# Antibody mutations against the NPH3 domain of At3g49900

The antibody Fv covers a mostly helical surface on the NPH3 domain of the Arabidopsis thaliana BTB/POZ domain-containing protein At3g49900. Nonpolar side chains and arginines share this surface with a short loop and a pair of glutamates.

Target sequence: LPAGDFNVVADAVQQRFPRHDLLYRIVDAYVKEHDGEMTEEEKVQICNSIDCDKLSPPLLLHAVQNPKMPLRFIVRAMLQEQLN

Starting design: VH: QVQLVQSGAEVKKPGASVKVSCKAFGYTSTDYLIHWVRQAPGQGLEWVGWIYFGKGVTNYAQKFQGRVTMTRDTSISTAYMELSRLRSDDTAVYYCARTNDDFFYFDIWGQGTMVTVSS VL: DIQMTQSPSSVSASVGDRVTIACRASESISNVLNWYQQRPGKAPQLLIYAASNLASGVPSRFSGSGSGTDFTLTINSLQPEDFATYYCQQERSLPLTFGGGTKLEIK

Folding the sequences together gives this model.
């Protein structure tokens, strides 16, 4: 699934759900499957759909430790984890 | 219009602590990171860590964990870096710098604070 | 930690020369590589971000290229004010790390 098509689906999910745990899992799987094929800008755009304050504590910790995610997303997760 | 102004040079003995300040001008929000980067005489640049100015959340390079503390005072727009148990190889110019929240390049730097650790 | 290796450590060149400085990352950092210029006694200044984008006010004689692990800063038609030390920096992961620097000496 191309990144542009994925972003359309992710935006629809983002607006429908008060929690983003499923969205995070889907994005994580997508980035891992397409590692090496994605630019950093594409990864940033996909991760922008995730609101870290809507992640459960276990997934927020997973996000902080996720080496495949762009740094700005990891830092946002770090900030949210410490605010919780 | 945005600038960072640091406190003056310090001379310390081994085992002491030093606290360097970094005052921000031209900011209307607390939603930014202040990083600290040091440079020993004749040497390169070394990242020490950052503080998120709004909430005081920090992240330190492992080398400095346990010896560095970064704080801030939002009422006077000032960030601080304190380094304890000083040794001679902590002699360096200490810079504060900021990044925007999208990318981690340092577009605004303080003028630097020389910290000399000598017997 | 991602290690950044710059080469050469120093270079001497004449006004008008073309100079190329290399920076290599110990693992892929995509294009998130920045370059800084530091004149003697001054704080570093951003020169290039995201491998190839000139920062505001930077003369067009500076250019950057590369992706993955190998990056290059090029100065075309070297000027006297380009006497400085140049550092690369990766922003792929924490801790943020810098190359060891390349000192450019103008003859």
């Amino acid at each position: 699934l191309p990144a542009g098509d994925f972003n359309v689906v992710a935006d629809a999910v983002q607006q429908r759900f008060p929690r983003h745990d499923l969205l995070y899992r889907i994005v994580d799987a997508y980035v891992k499957e397409h590692d090496g094929e994605m630019t950093e800008e594409e990864k940033v755009q996909i991760c922008n759909s995730i609101d870290c304050d809507k992640l459960s504590p276990p997934l927020l910790l997973h996000a902080v430790q996720n080496p495949k995610m762009p740094l700005r997303f990891i830092v946002r997760a770090m900030l949210q984890e410490q605010l919780n | 219009q945005v600038q960072l102004v640091q406190s003056g040079a310090e001379v310390k003995k081994p085992g002491a602590s030093v606290k360097v300040s970094c005052k921000a001008f031209g900011y209307t929000s607390t939603d930014y990171l202040i990083h600290w980067v040091r440079q020993a005489p004749g040497q390169g640049l070394e990242w020490v860590g950052w503080i998120y100015f709004g909430k005081g959340v920090t992240n330190y390079a492992q080398k400095f964990q346990g010896r560095v503390t970064m704080t801030r005072d939002t009422s006077i727009s000032t960030a601080y870096m304190e380094l304890s148990r000083l040794r001679s190889d902590d002699t360096a110019v200490y810079y504060c710098a900021r990044t925007n929240d999208d990318f981690f390049y340092f577009d605004i730097w303080g003028q630097g604070t020389m910290v000399t650790v000598s017997s | 930690d991602i290690q950044m290796t710059q080469s050469p450590s120093s270079v001497s060149a004449s006004v008008g020369d073309r100079v190329t400085i290399a920076c290599r990352a110990s693992e892929s950092i995509s294009n998130v590589l920045n370059w800084y210029q530091q004149r003697p006694g001054k704080a570093p200044q951003l020169l290039i971000y995201a491998a190839s984008n000139l920062a505001s006010g930077v003369p067009s004689r500076f250019s950057g290229s590369g992706s993955g692990t190998d990056f290059t800063l090029t100065i075309n038609s070297l000027q006297p004010e380009d006497f400085a030390t140049y550092y690369c920096q990766q922003e792929r992961s924490l801790p943020l790390t810098f190359g060891g620097g390349t000192k450019l000496e103008i003859k």

Numbering is sequential along each chain. Antibody residues are labelled heavy or light, and all others belong to the target. The structures and effects described here are computed predictions, not measurements. Each variant is compared with the working design, the best so far, which changes only when a mutation is kept.

## The light-chain loops

Problem: What does light E91S do in CDR-L3?

Solution: Predicted affinity is lower. The glutamate only grazes L71, and the serine cannot be placed with confidence, so the contacts leave the loss unexplained.

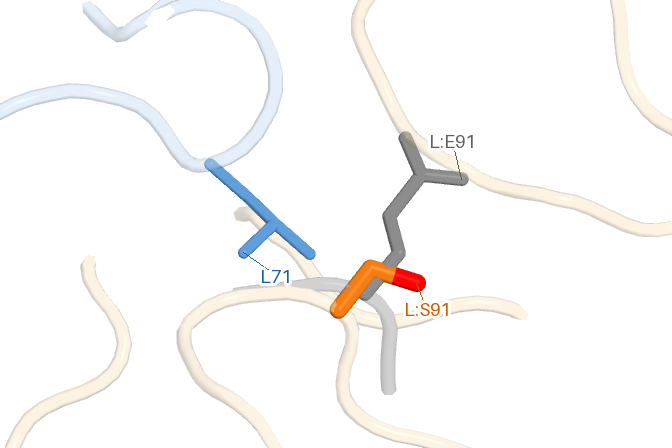
Light E91S near target L71, with the old side chain gray, the new one orange and the target blue. Here and below, any dashes link polar atoms that lie close in one sampled model; some don't hold up in repeat predictions, and the text doesn't count them.

Problem: How does light V32L fare in CDR-L1?

Solution: It is expected to enhance affinity and is kept. Both side chains rest against E40, while heavy D102 gains a salt bridge to R76. The longer leucine may subtly change how the antibody sits.

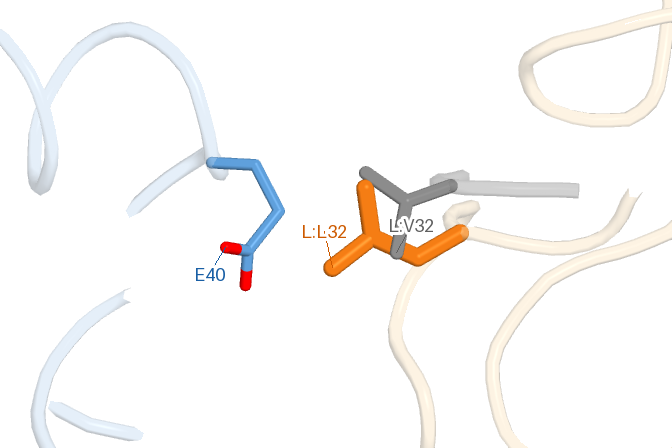
Light V32L beside target E40.

Problem: Does light R92A in CDR-L3 make a difference?

Solution: Predicted affinity is about the same. Arginine hydrogen-bonds to the backbone of P67 and M69, whereas alanine just brushes L71. Heavy D102 also loses a backbone hydrogen bond to R72, at no evident cost.

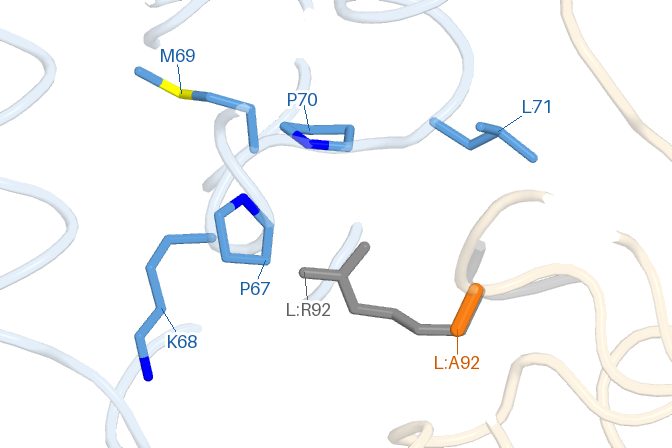
Light R92A with target residues P67 to L71.

## CDR-H3 and the target's arginines

Problem: What follows from heavy D101H?

Solution: This is a predicted gain, and it joins the working design. A salt bridge to R76 gives way to packing against L79. Heavy F103 now meets R72, while light S30 draws back from E40. This position may suit packing better than a negative charge.

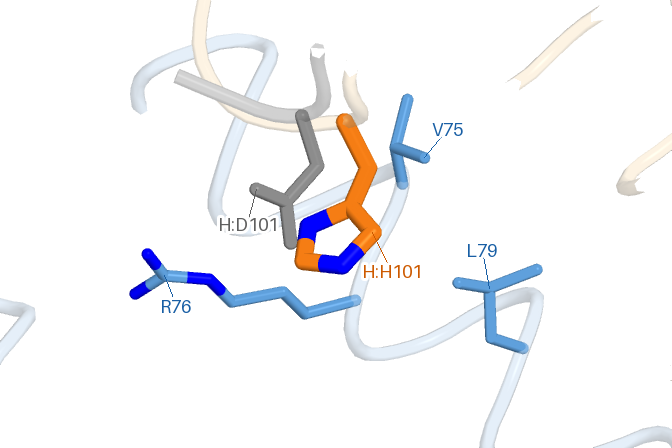
Heavy D101H among target V75, R76 and L79.

Problem: And heavy F103H?

Solution: The predicted effect is neutral. Phenylalanine lies against R72 and the more polar histidine hardly reaches it, suggesting that this contact contributes little.

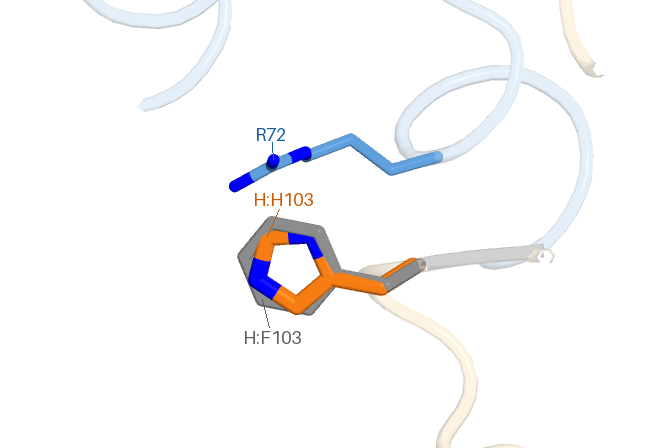
Heavy F103H next to target R72.

Problem: What comes of a larger ring, with heavy H101Y?

Solution: Expected affinity barely moves. Tyrosine retains the L79 contact and adds R76, and heavy V57 reaches L83. Heavy F103 leaves R72, and the rearrangement brings no net advantage.

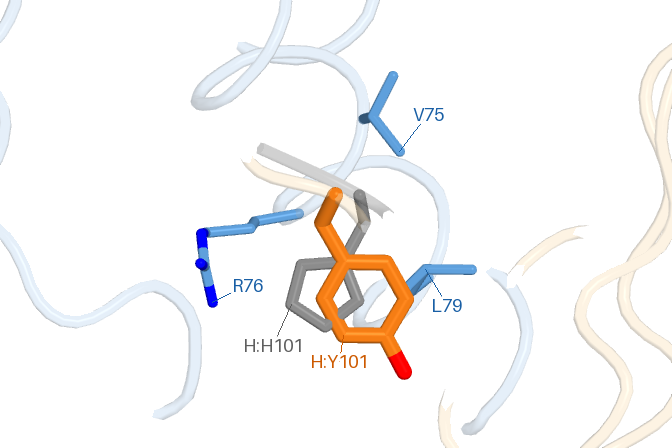
Heavy H101Y with target V75, R76 and L79.

Problem: How does heavy D102Y compare?

Solution: The variant is expected to be a weaker binder. Aspartate makes a backbone hydrogen bond to R72 and a salt bridge to R76. Tyrosine packs against and hydrogen-bonds to R72 but cannot pair charges, and heavy F103 loses R72. The missing bridge probably outweighs new contacts from heavy V57 to L83 and from light S30 and light R92 to E40.

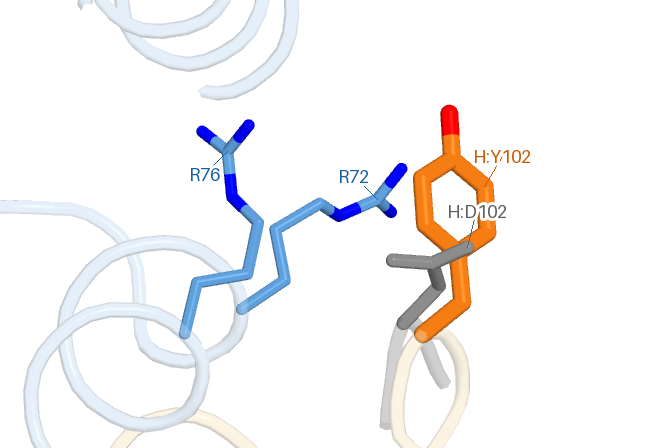
Heavy D102Y beside target R72 and R76.

## CDR-L1 and the acidic patch

Problem: What is the effect of light S30Y?

Solution: The predicted effect is negative. Serine scarcely meets E40, while tyrosine hydrogen-bonds to D35 and K43. However, heavy F103 loses R72 and light R92 loses its bond to the M69 backbone, so accommodating the ring may shift other loops.

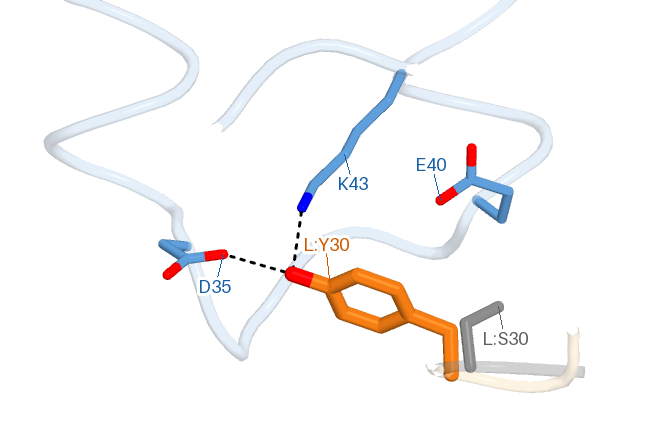
Light S30Y among target D35, E40 and K43.

Problem: What about light S30G, which removes the side chain?

Solution: Predicted affinity holds level. Like serine, glycine only skims E40. Light N31 gains a hydrogen bond to E41, and light R92 bonds to E40 and the K68 backbone, without apparent benefit.

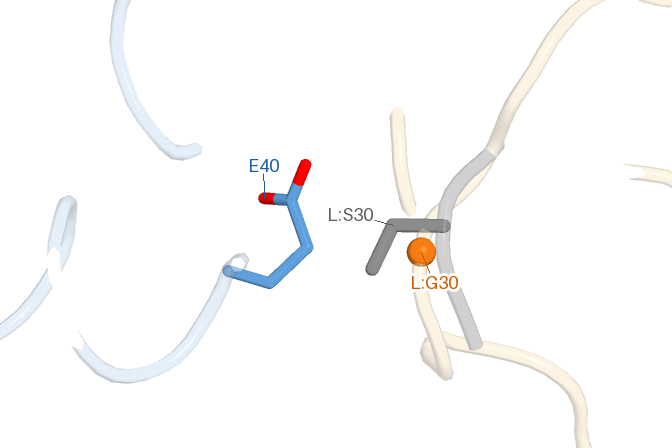
Light S30G near target E40.

## The helical face and its neighboring loop

Problem: What does heavy H101I do in CDR-H3?

Solution: Predicted affinity is higher, and isoleucine is kept. It packs against R76 as well as L79, which histidine already touched. Tyrosine reaches the same residues without a gain, so isoleucine's branched, nonpolar shape may simply fit better.

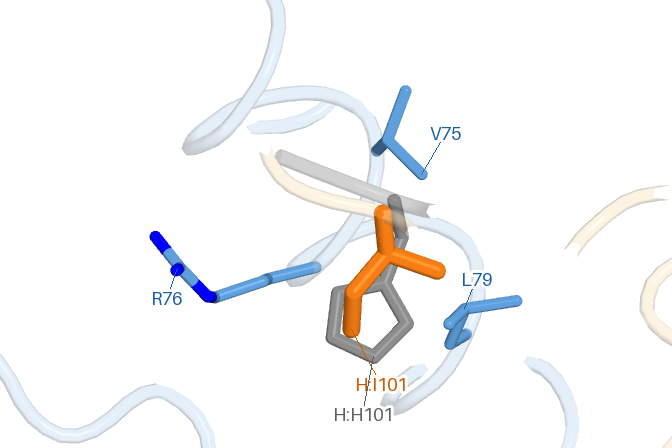
Heavy H101I alongside target V75, R76 and L79.

Problem: Does light L94F in CDR-L3 change anything?

Solution: Little change in affinity is expected. The ring keeps leucine's contact with L71 and trades M78 for V75, which heavy I101 now also touches. Either nonpolar side chain seems to serve.

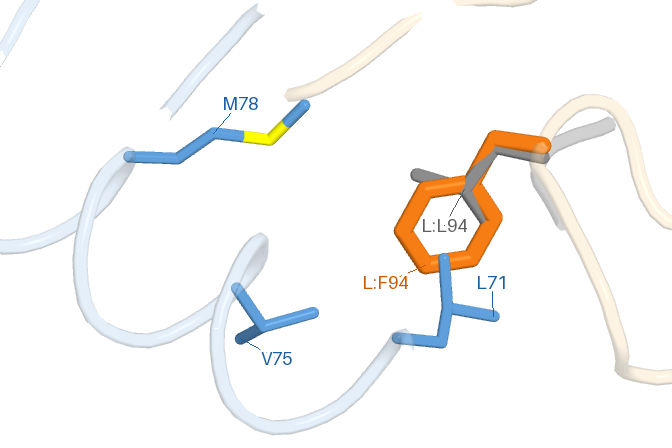
Light L94F with target L71, V75 and M78.

Problem: How does heavy W50L fare in CDR-H2?

Solution: It is expected to reduce affinity. Tryptophan spans V75, M78 and L79, while leucine barely reaches M78. Light S30 regains E40, but heavy I101 loses L79, heavy F103 loses R72 and light L94 loses M78. The broad ring probably supports the surrounding packing.

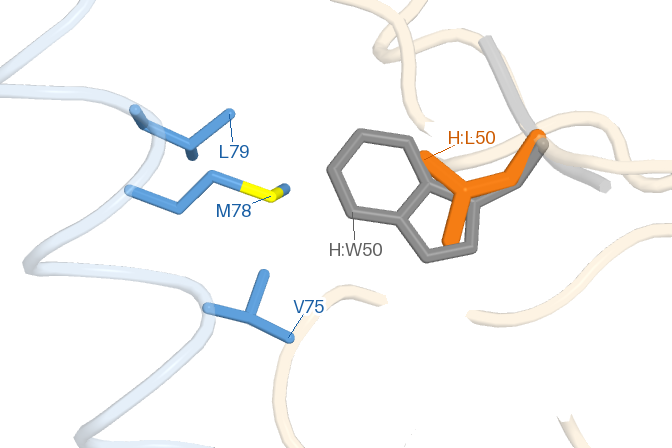
Heavy W50L facing target V75, M78 and L79.

Problem: What happens with heavy T99S in CDR-H3?

Solution: The prediction is essentially unchanged. Neither side chain touches the target consistently, which may explain the tolerance. Elsewhere, heavy D102 settles against R72 and heavy W50 leaves M78.

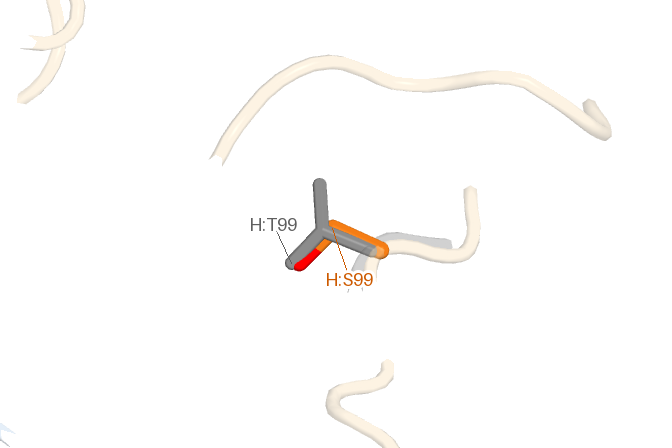
Heavy T99S, with no target residue near enough to draw.

Problem: What does heavy F104L do in the same loop?

Solution: It brings a large predicted loss. Phenylalanine covers L71, R72 and V75, but leucine holds only L71, and heavy W50 loses M78. New packing by heavy I101, heavy D102 and light S30 apparently cannot replace the ring.

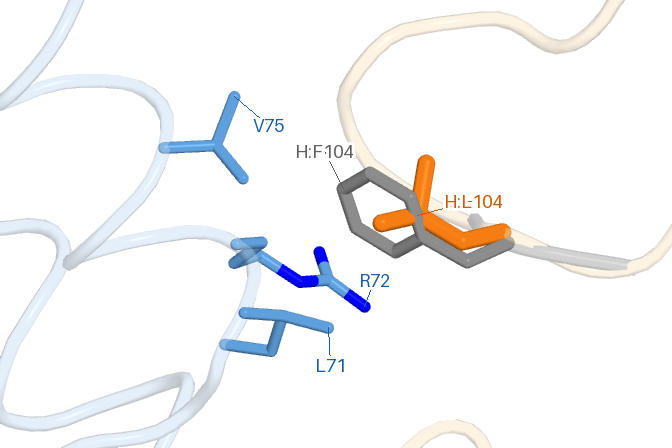
Heavy F104L beside target L71, R72 and V75.

Problem: And heavy F104Y?

Solution: Predicted affinity is similar to that of the working design. Tyrosine holds L71 and V75 but not R72, and neighboring contacts reshuffle. Set beside the leucine variant, this suggests that an aromatic ring reaching V75 matters more than touching R72.

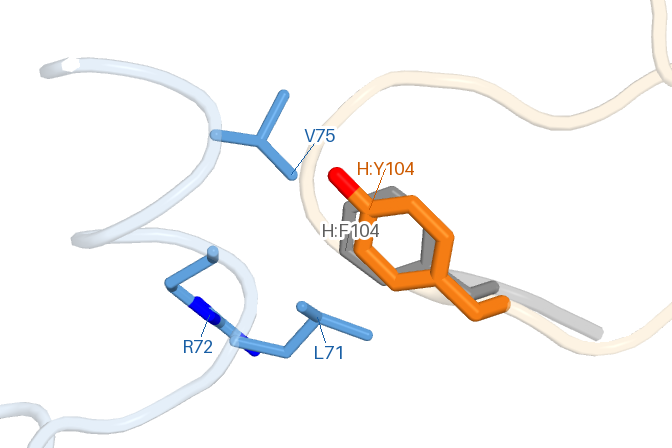
Heavy F104Y with target L71, R72 and V75.

Problem: How does heavy V57T in CDR-H2 compare?

Solution: A weaker binder is expected. Valine packs against L79 and Q82. Threonine keeps Q82 and hydrogen-bonds to it but gives up L79, while heavy W50 loses V75 and M78. The hydroxyl seems a poor trade for nonpolar packing.

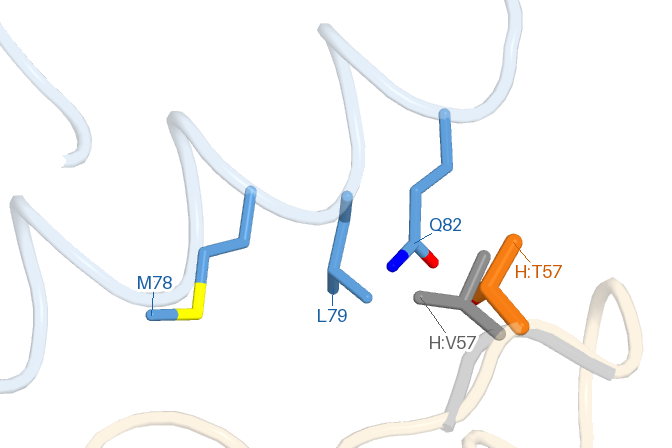
Heavy V57T near target M78, L79 and Q82.

Problem: What about heavy V57F?

Solution: The predicted effect is neutral. Phenylalanine retains L79 and Q82 and adds L83. Heavy W50 again loses V75 and M78, so the nonpolar contacts at heavy position 57 may be what separates this variant from threonine.

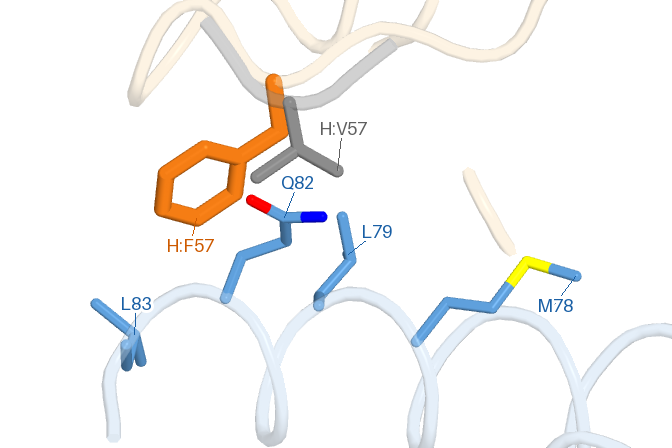
Heavy V57F among target M78, L79, Q82 and L83.

Problem: What follows from light R92S in CDR-L3?

Solution: Expected affinity stays about level. The hydrogen bonds to the P67 and M69 backbone disappear, and serine only grazes L71. As with alanine, those bonds appear dispensable.

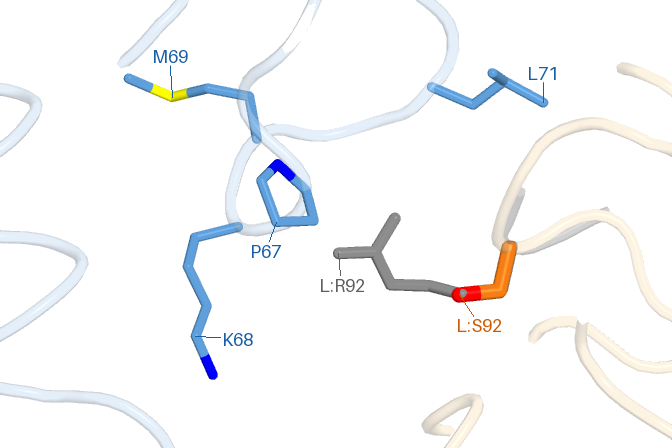
Light R92S with target P67, K68, M69 and L71.

## The whole interface

The best design carries light V32L and heavy D101I, the latter reached by way of histidine. It is expected to be a far stronger binder than the start, though its modelled interface is only moderately confident.

Final design: VH: QVQLVQSGAEVKKPGASVKVSCKAFGYTSTDYLIHWVRQAPGQGLEWVGWIYFGKGVTNYAQKFQGRVTMTRDTSISTAYMELSRLRSDDTAVYYCARTNIDFFYFDIWGQGTMVTVSS VL: DIQMTQSPSSVSASVGDRVTIACRASESISNLLNWYQQRPGKAPQLLIYAASNLASGVPSRFSGSGSGTDFTLTINSLQPEDFATYYCQQERSLPLTFGGGTKLEIK

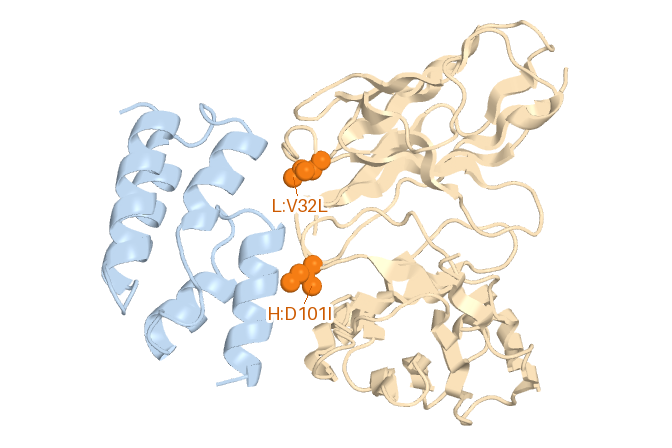
The final complex, with the target pale blue, the antibody pale orange and side chains that differ from the start as orange spheres.

The predictions favor nonpolar coverage of target L71, V75, M78 and L79. That means an aromatic ring at heavy 104, tryptophan at heavy 50, isoleucine at heavy 101, and nonpolar side chains at heavy 57 and light 94. They also favor aspartate at heavy 102 to pair with R76, leucine at light 32 against E40 and, for unclear reasons, glutamate over serine at light 91. Heavy 99, heavy 103 and light 92 tolerate the mutations tried.

The changes to avoid are leucine at heavy 50 and especially heavy 104, threonine at heavy 57, and tyrosine at heavy 102 or light 30. In these models, a new hydrogen bond is no sure compensation for lost packing or a lost charge pair.